# Designing a minibinder for a Flavobacteriaceae IPExxxVDY family protein

Target sequence: MIQFDMCESLIILDQSKNGILTFCNRSKLFQLIFNNLCFELYEWELDAFKEYIHQLDASYWEKQLKHWSQQRKIPISVGKKHFIVLVNKEELIEIKQLLRYEKLQPELIGYHDIDYTFIEN

Starting binder, 69 residues: SKLVDKFDIDDPDYDYVEIWQNDDGSSWIIIRSYDPDIEPIYIYVPGPVNRKDVKYLVPILLEYIRENN

A model of the two together, with the target as the first chain:
Amino acid sequence: MIQFDMCESLIILDQSKNGILTFCNRSKLFQLIFNNLCFELYEWELDAFKEYIHQLDASYWEKQLKHWSQQRKIPISVGKKHFIVLVNKEELIEIKQLLRYEKLQPELIGYHDIDYTFIEN
Amino acid sequence: SKLVDKFDIDDPDYDYVEIWQNDDGSSWIIIRSYDPDIEPIYIYVPGPVNRKDVKYLVPILLEYIRENN
């Protein structure tokens, strides 16, 4: 029954129409799955990605590429700068929403104080 | 996926670009160097791209990446 053991290791943090954010308690890796791409991130990489996404200027890119026929004009660099995914504004908003899993915000409920100690046992 | 185009670029770090097309109609633009120590850049596009699209996009992205590093 390996599938039941793997379910205990995987936590779904948030889900959207085109994406899902998960955490594996065994590997301590987050997975951001969006459309057909899956990215594995340590917590510090996810935190950096949240800040990067927050400061990403969609209007700048839509203007820079306004003459380009492609509908997805916003480049997102995931992880190191070696992988870039083009998205549109709606997809960017969806990614921002996936990254806000606010139910467990540390400042409201001490997220880091009650995190995964119960799961690891 | 299938290689559909390959051409040289004028850039200080990278030498050429490949365009690959996937069965679902999406594409990869892969920016490569002849120097094996320089890791390629992979750009996913959820549709077809042609050489004119790539020649327009790649210099803009590379300039931005350098200015933010």

The site on the target includes strand residues (Leu37, Pro75, Phe83 to Leu86), helical residues (Tyr60, Trp61, Gln64, Leu65) and loops bearing Asn35, Trp68, Gln70, Arg72 and His82. The binder meets it with its fourth strand, its helix and the loop between them.

All structures and binding outcomes here come from computation, not experiment. Each variant is built from, and compared with, the best design so far, called the reference. Swaps always name binder residues.

## The strand and the helix

Problem: The binder's Tyr44 touches target Leu37 and pairs its backbone with target Ile84 and Leu86. Its helical Leu61 rests against target Trp61 and Pro75. What does Y44Q/L61N do?

Solution: The variant is predicted to bind far worse and is dropped. It cannot be placed reliably on the target. Polar amides probably suit these hydrophobic surfaces poorly, though neither swap can be blamed alone.

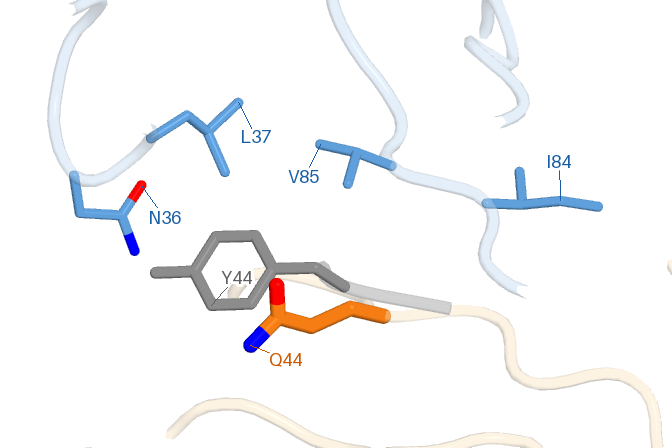
Y44Q, with the old side chain gray, the new one orange, and target Asn36, Leu37, Ile84 and Val85 blue. In every panel, a dashed line is a polar contact in that particular model; the discussion ignores those that don't recur across predictions.

Problem: On the binder, strand residue Ile43 contacts target Ile84, and helix residue Ile60 contacts target Trp61. How does I43V/I60L fare?

Solution: Predicted binding is about the same, so the reference stays. Both contacts survive and Val43 also reaches target Leu86, while binder Leu61 leaves target Trp61. Similar hydrophobic side chains seem to do similar work here.

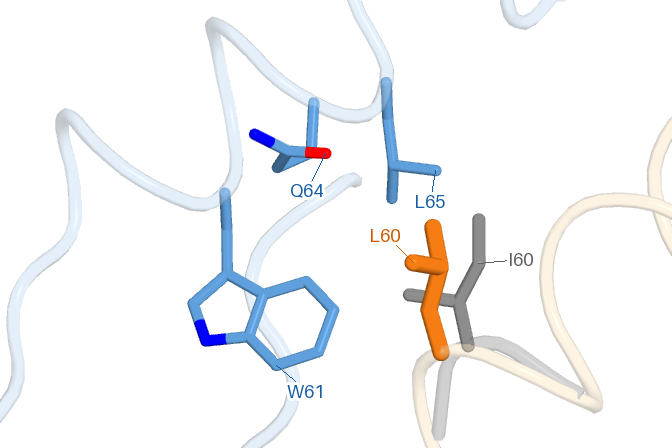
I60L beside target Trp61, Gln64 and Leu65.

## The loops and their neighbours

Problem: In the binder's loops, Pro48 hydrogen-bonds through its backbone to target Gln70, and Asn69 touches target Lys81. What follows from P48K/N69Q?

Solution: The variant is predicted to bind about as well and is not kept. Both contacts persist, plausibly because one uses the backbone and the other merely gets a longer amide.

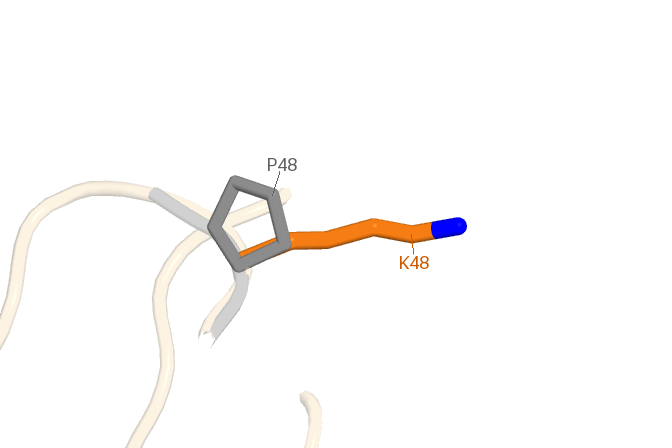
P48K, with no target residue near enough to draw.

Problem: Just past the strand, binder Pro46 lies against target Arg72. What happens with P46A?

Solution: This variant is predicted to bind better and becomes the reference. Ala46 still touches target Arg72, adds a backbone hydrogen bond to it and reaches target Asn35. Binder Tyr56 also meets target His67. Removing the proline ring probably frees the backbone to form the new bond.

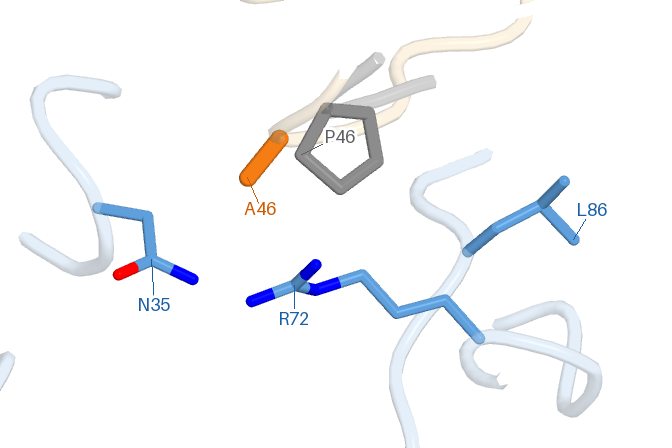
P46A among target Asn35, Arg72 and Leu86.

Problem: Neither Arg32, in the binder's third strand, nor its loop residue Val49 steadily contacts the target. Does R32Q/V49S matter?

Solution: Predicted binding hardly moves, and the reference stands. Neither new residue engages the target, which probably explains the result, although some helix contacts shift.

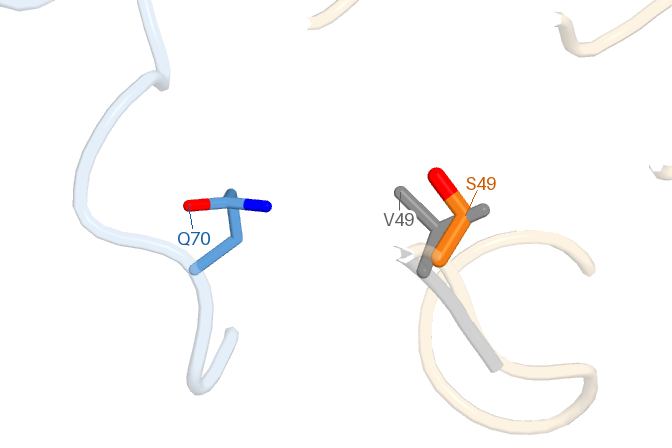
V49S near target Gln70.

Problem: Binder Ala46 touches target Asn35 and bonds to target Arg72. The binder's helical Tyr56 lies against target Leu65, His67 and Trp68 and hydrogen-bonds to the backbone of target Gln64. What does A46P/Y56E do?

Solution: The pair is predicted to bind worse and is discarded. Pro46 loses the Asn35 contact and the Arg72 bond. Glu56 bonds to the target backbone at Lys66, His67 and Trp68 but lays no ring against Trp68. Undoing P46A probably contributes, and the effect of Glu56 cannot be separated from it.

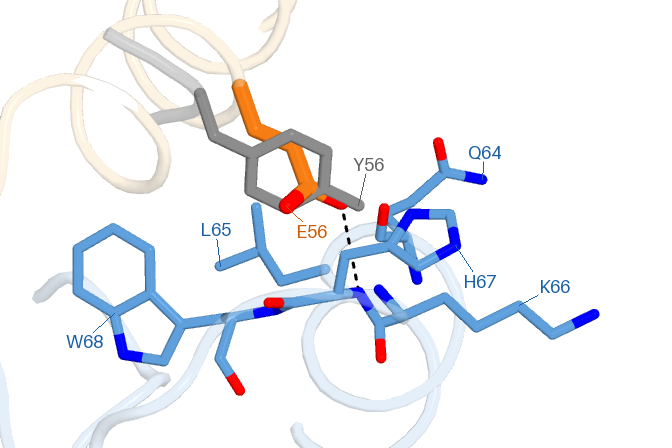
Y56E alongside target Gln64 through Trp68.

## The helix face and its surroundings

Problem: Asn68, at the end of the binder's helix, has no steady target partner. What comes of N68Q?

Solution: The variant is expected to bind much as before and is set aside. Gln68 finds no steady partner either, so its extra length apparently adds nothing.

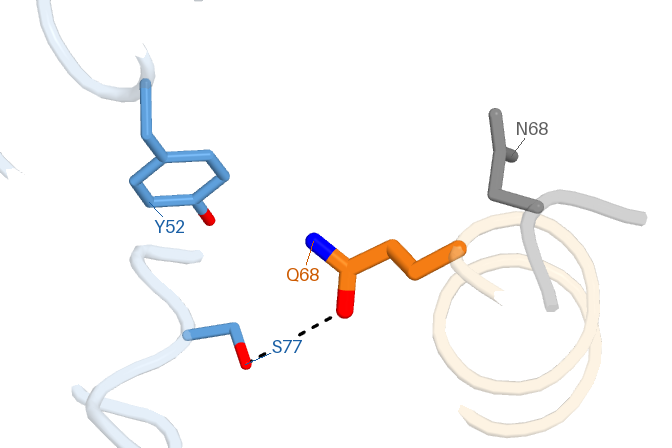
N68Q with target Tyr52 and Ser77.

Problem: The binder's loop residue Gly47 makes no lasting contact, while its helical Tyr64 touches target Trp61. How does G47D/Y64M fare?

Solution: It is predicted to bind better, and both swaps enter the reference. Asp47 touches target Gln70 and forms a salt bridge with target Arg72. Met64 reaches target Trp61, Pro75 and Ile84, while a few contacts around the binder's strand lapse. Charge pairing or methionine's flexible hydrophobic chain could be responsible, and the variant does not distinguish them.

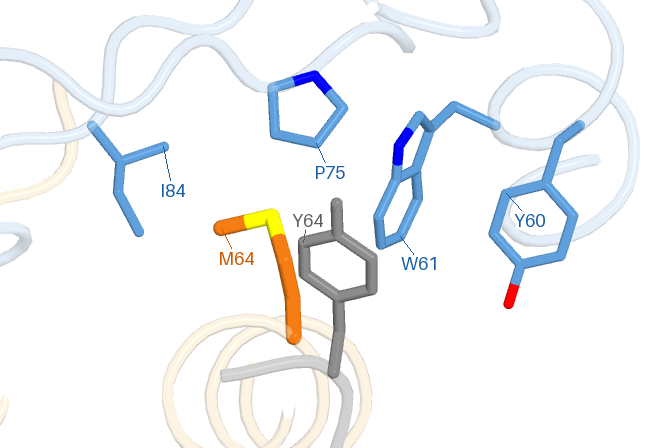
Y64M among target Tyr60, Trp61, Pro75 and Ile84.

Problem: Binder loop residue Asp24 only grazes target Asn36, and binder Leu61 now contacts target Pro75 and Ile84. What does D24P/L61M change?

Solution: With predicted binding about level, the reference is retained. Pro24 has no steady contact, and Met61 keeps both partners while adding target Leu65. Methionine seems an adequate hydrophobic substitute for leucine.

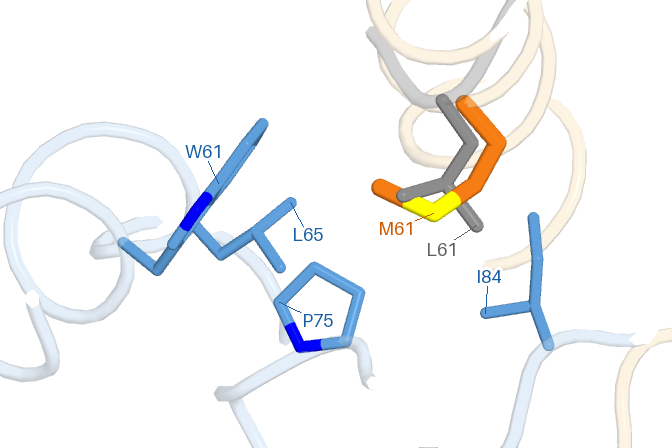
L61M with target Trp61, Leu65, Pro75 and Ile84.

Problem: The binder's helical Leu57 sits against target Leu65, Trp68 and Leu86. What is the effect of L57K?

Solution: The variant is predicted to bind worse, so Leu57 stays. Lys57 keeps target Leu65 and bonds to the backbone of target Arg72, but loses the other two partners. That bond probably cannot repay the lost packing and the cost of placing a charge among hydrophobic groups.

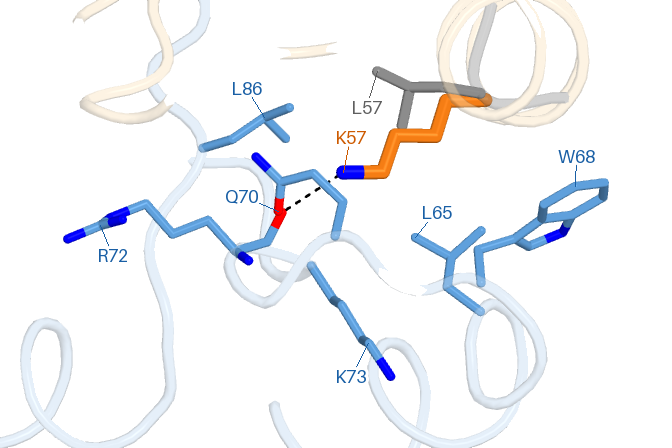
L57K amid target residues including Leu65, Trp68, Arg72 and Leu86.

Problem: Binder loop residue Tyr34 has no steady contact, whereas binder Met64 touches target Trp61, Pro75 and Ile84. How does Y34D/M64P turn out?

Solution: It is predicted to bind about equally well and is not adopted. Asp34 finds no partner, and Pro64 keeps only target Trp61. The contacts do not explain why this costs so little, especially as proline tends to disrupt helices. Methionine's wider reach may be dispensable.

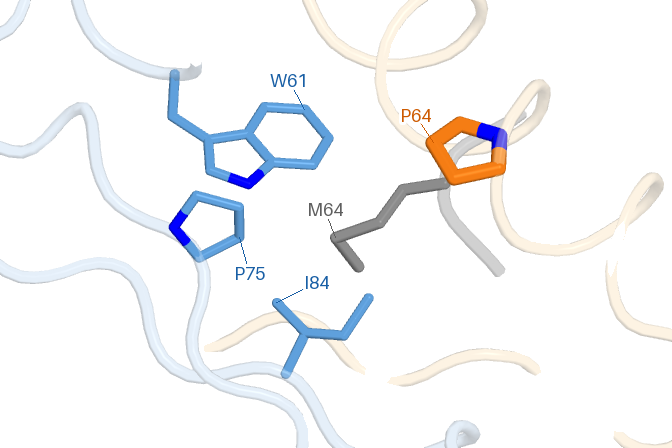
M64P near target Trp61, Pro75 and Ile84.

Problem: In the current reference, the backbone of binder Asn68 hydrogen-bonds to target Lys81. What does N68Q do in this setting?

Solution: Predicted binding is essentially unchanged, and the reference stays. Gln68 keeps the bond and also leans on Lys81, a peripheral contact that seems to count for little.

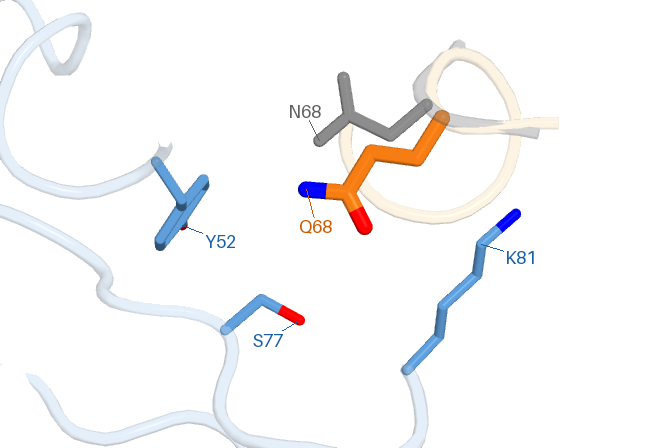
N68Q with target Tyr52, Ser77 and Lys81.

## Along the strand and around it

Problem: The binder's strand residue Val45 touches target Leu86, and its Met64 touches target Trp61, Pro75 and Ile84. What results from V45I/M64H?

Solution: The variant is predicted to bind better and takes over as the reference. Ile45 contacts target Arg72 as well as Leu86, while His64 keeps only target Trp61. Binder Ala46 regains its backbone bond to target Arg72, and binder Asp53 trades a hydrogen bond with target Ser69 for bonds with target Trp68 and Gln70. The larger isoleucine may help seat this region, but neither swap is tested alone.

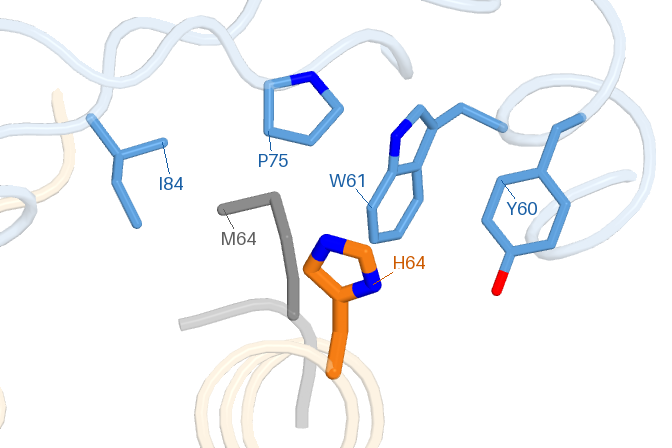
M64H beside target Tyr60, Trp61, Pro75 and Ile84.

Problem: Binder Tyr42 pairs its backbone with target His82 and Ile84 and rests on target Phe83. What does Y42F do?

Solution: Modelled binding holds steady, and the swap is not kept. Phe42 makes the same contacts, suggesting that the hydroxyl contributes little.

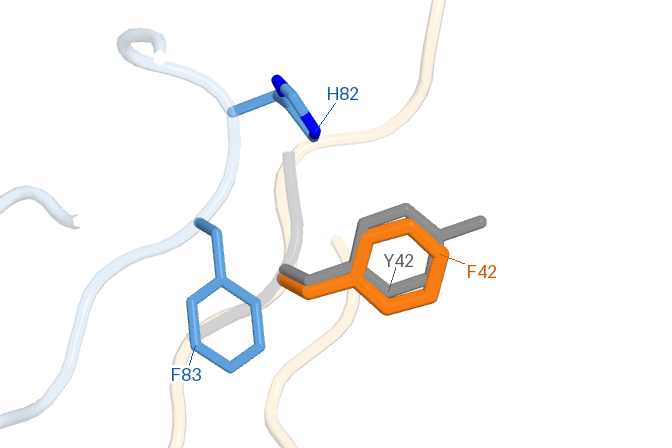
Y42F next to target His82 and Phe83.

Problem: Binder Pro48, now following Asp47, still bonds through its backbone to target Gln70. How does P48K fare alone?

Solution: It is predicted to bind about the same, leaving the reference in place. Lys48 keeps the backbone bond, but binder Asp47 loses its salt bridge with target Arg72. That bridge may therefore be inessential in this design.

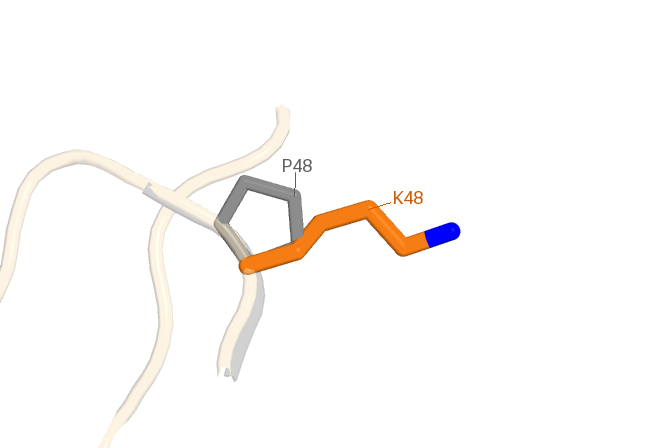
P48K, with no target residue within drawing range.

Problem: Binder Tyr44 touches target Leu37, bonds to the backbone of target Asn35 and pairs with target Ile84 and Leu86. What happens with Y44I?

Solution: Expected binding is similar, and Tyr44 stays. Ile44 gives up the Asn35 bond, preserves the strand pairing and touches target Leu37 and Val85. A hydrophobic side chain that favors strands appears sufficient.

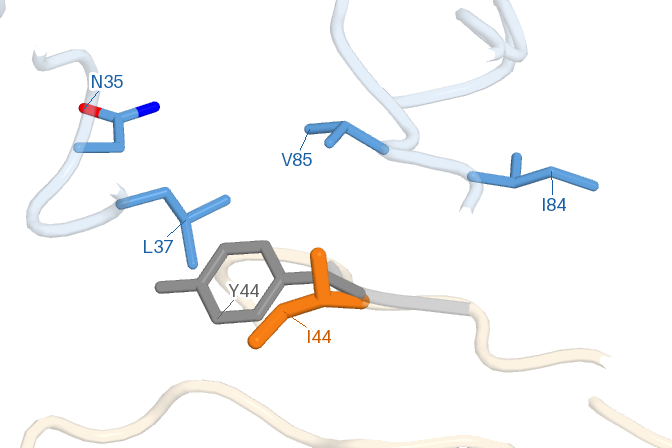
Y44I among target Asn35, Leu37, Ile84 and Val85.

Problem: Pro40, in the loop before the binder's fourth strand, just brushes target His82. What does P40R do?

Solution: The variant is predicted to bind much like the reference and is not carried forward. Arg40 also only skims His82, so it probably has little to engage. Elsewhere, binder Asp53 loses its hydrogen bond to target Trp68.

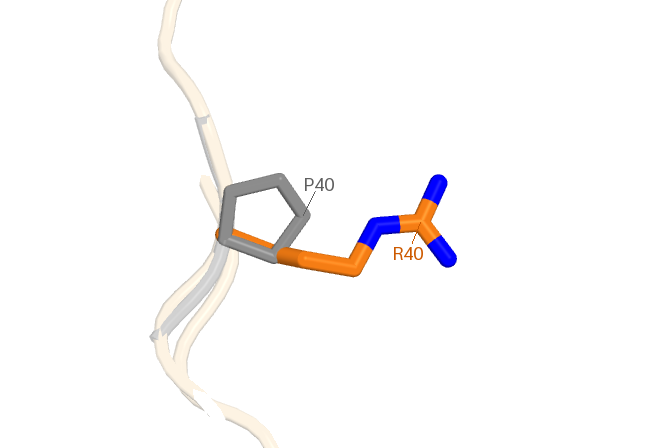
P40R, with no target residue close enough to show.

## What the target wants

The best design carries V45I/P46A/G47D/Y64H. It is predicted to bind far better than the start, and its interface is modelled with confidence.

Final sequence: SKLVDKFDIDDPDYDYVEIWQNDDGSSWIIIRSYDPDIEPIYIYIADPVNRKDVKYLVPILLEHIRENN

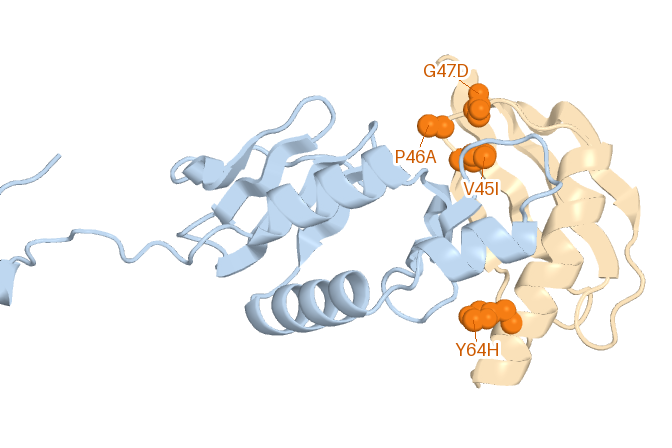
The final complex, with the target pale blue, the binder pale orange and side chains that differ from the start as orange spheres.

The predictions favor a binder strand whose backbone at positions 42 and 44 pairs with target His82, Ile84 and Leu86. Hydrophobic side chains from 42 to 45 cover target Leu37, Phe83, Ile84 and Leu86, with phenylalanine tolerated at 42 and isoleucine at 44.

In the following loop they favor alanine over proline at 46, the only gain traced to a single swap. Binder Ile45 and Asp47 also engage target Arg72, though each arrives together with a swap at 64.

On the helix they favor hydrophobic residues at 57, 60 and 61, facing target Leu65, Trp68 and Pro75, alongside the ring of binder Tyr56 and the hydrogen bonds of binder Asp53. Position 64 accepts varied side chains, and the swaps at 40, 48 and 68 make little difference. The predictions argue against lysine at 57, restoring proline at 46, and placing polar amides at 44 and 61 together.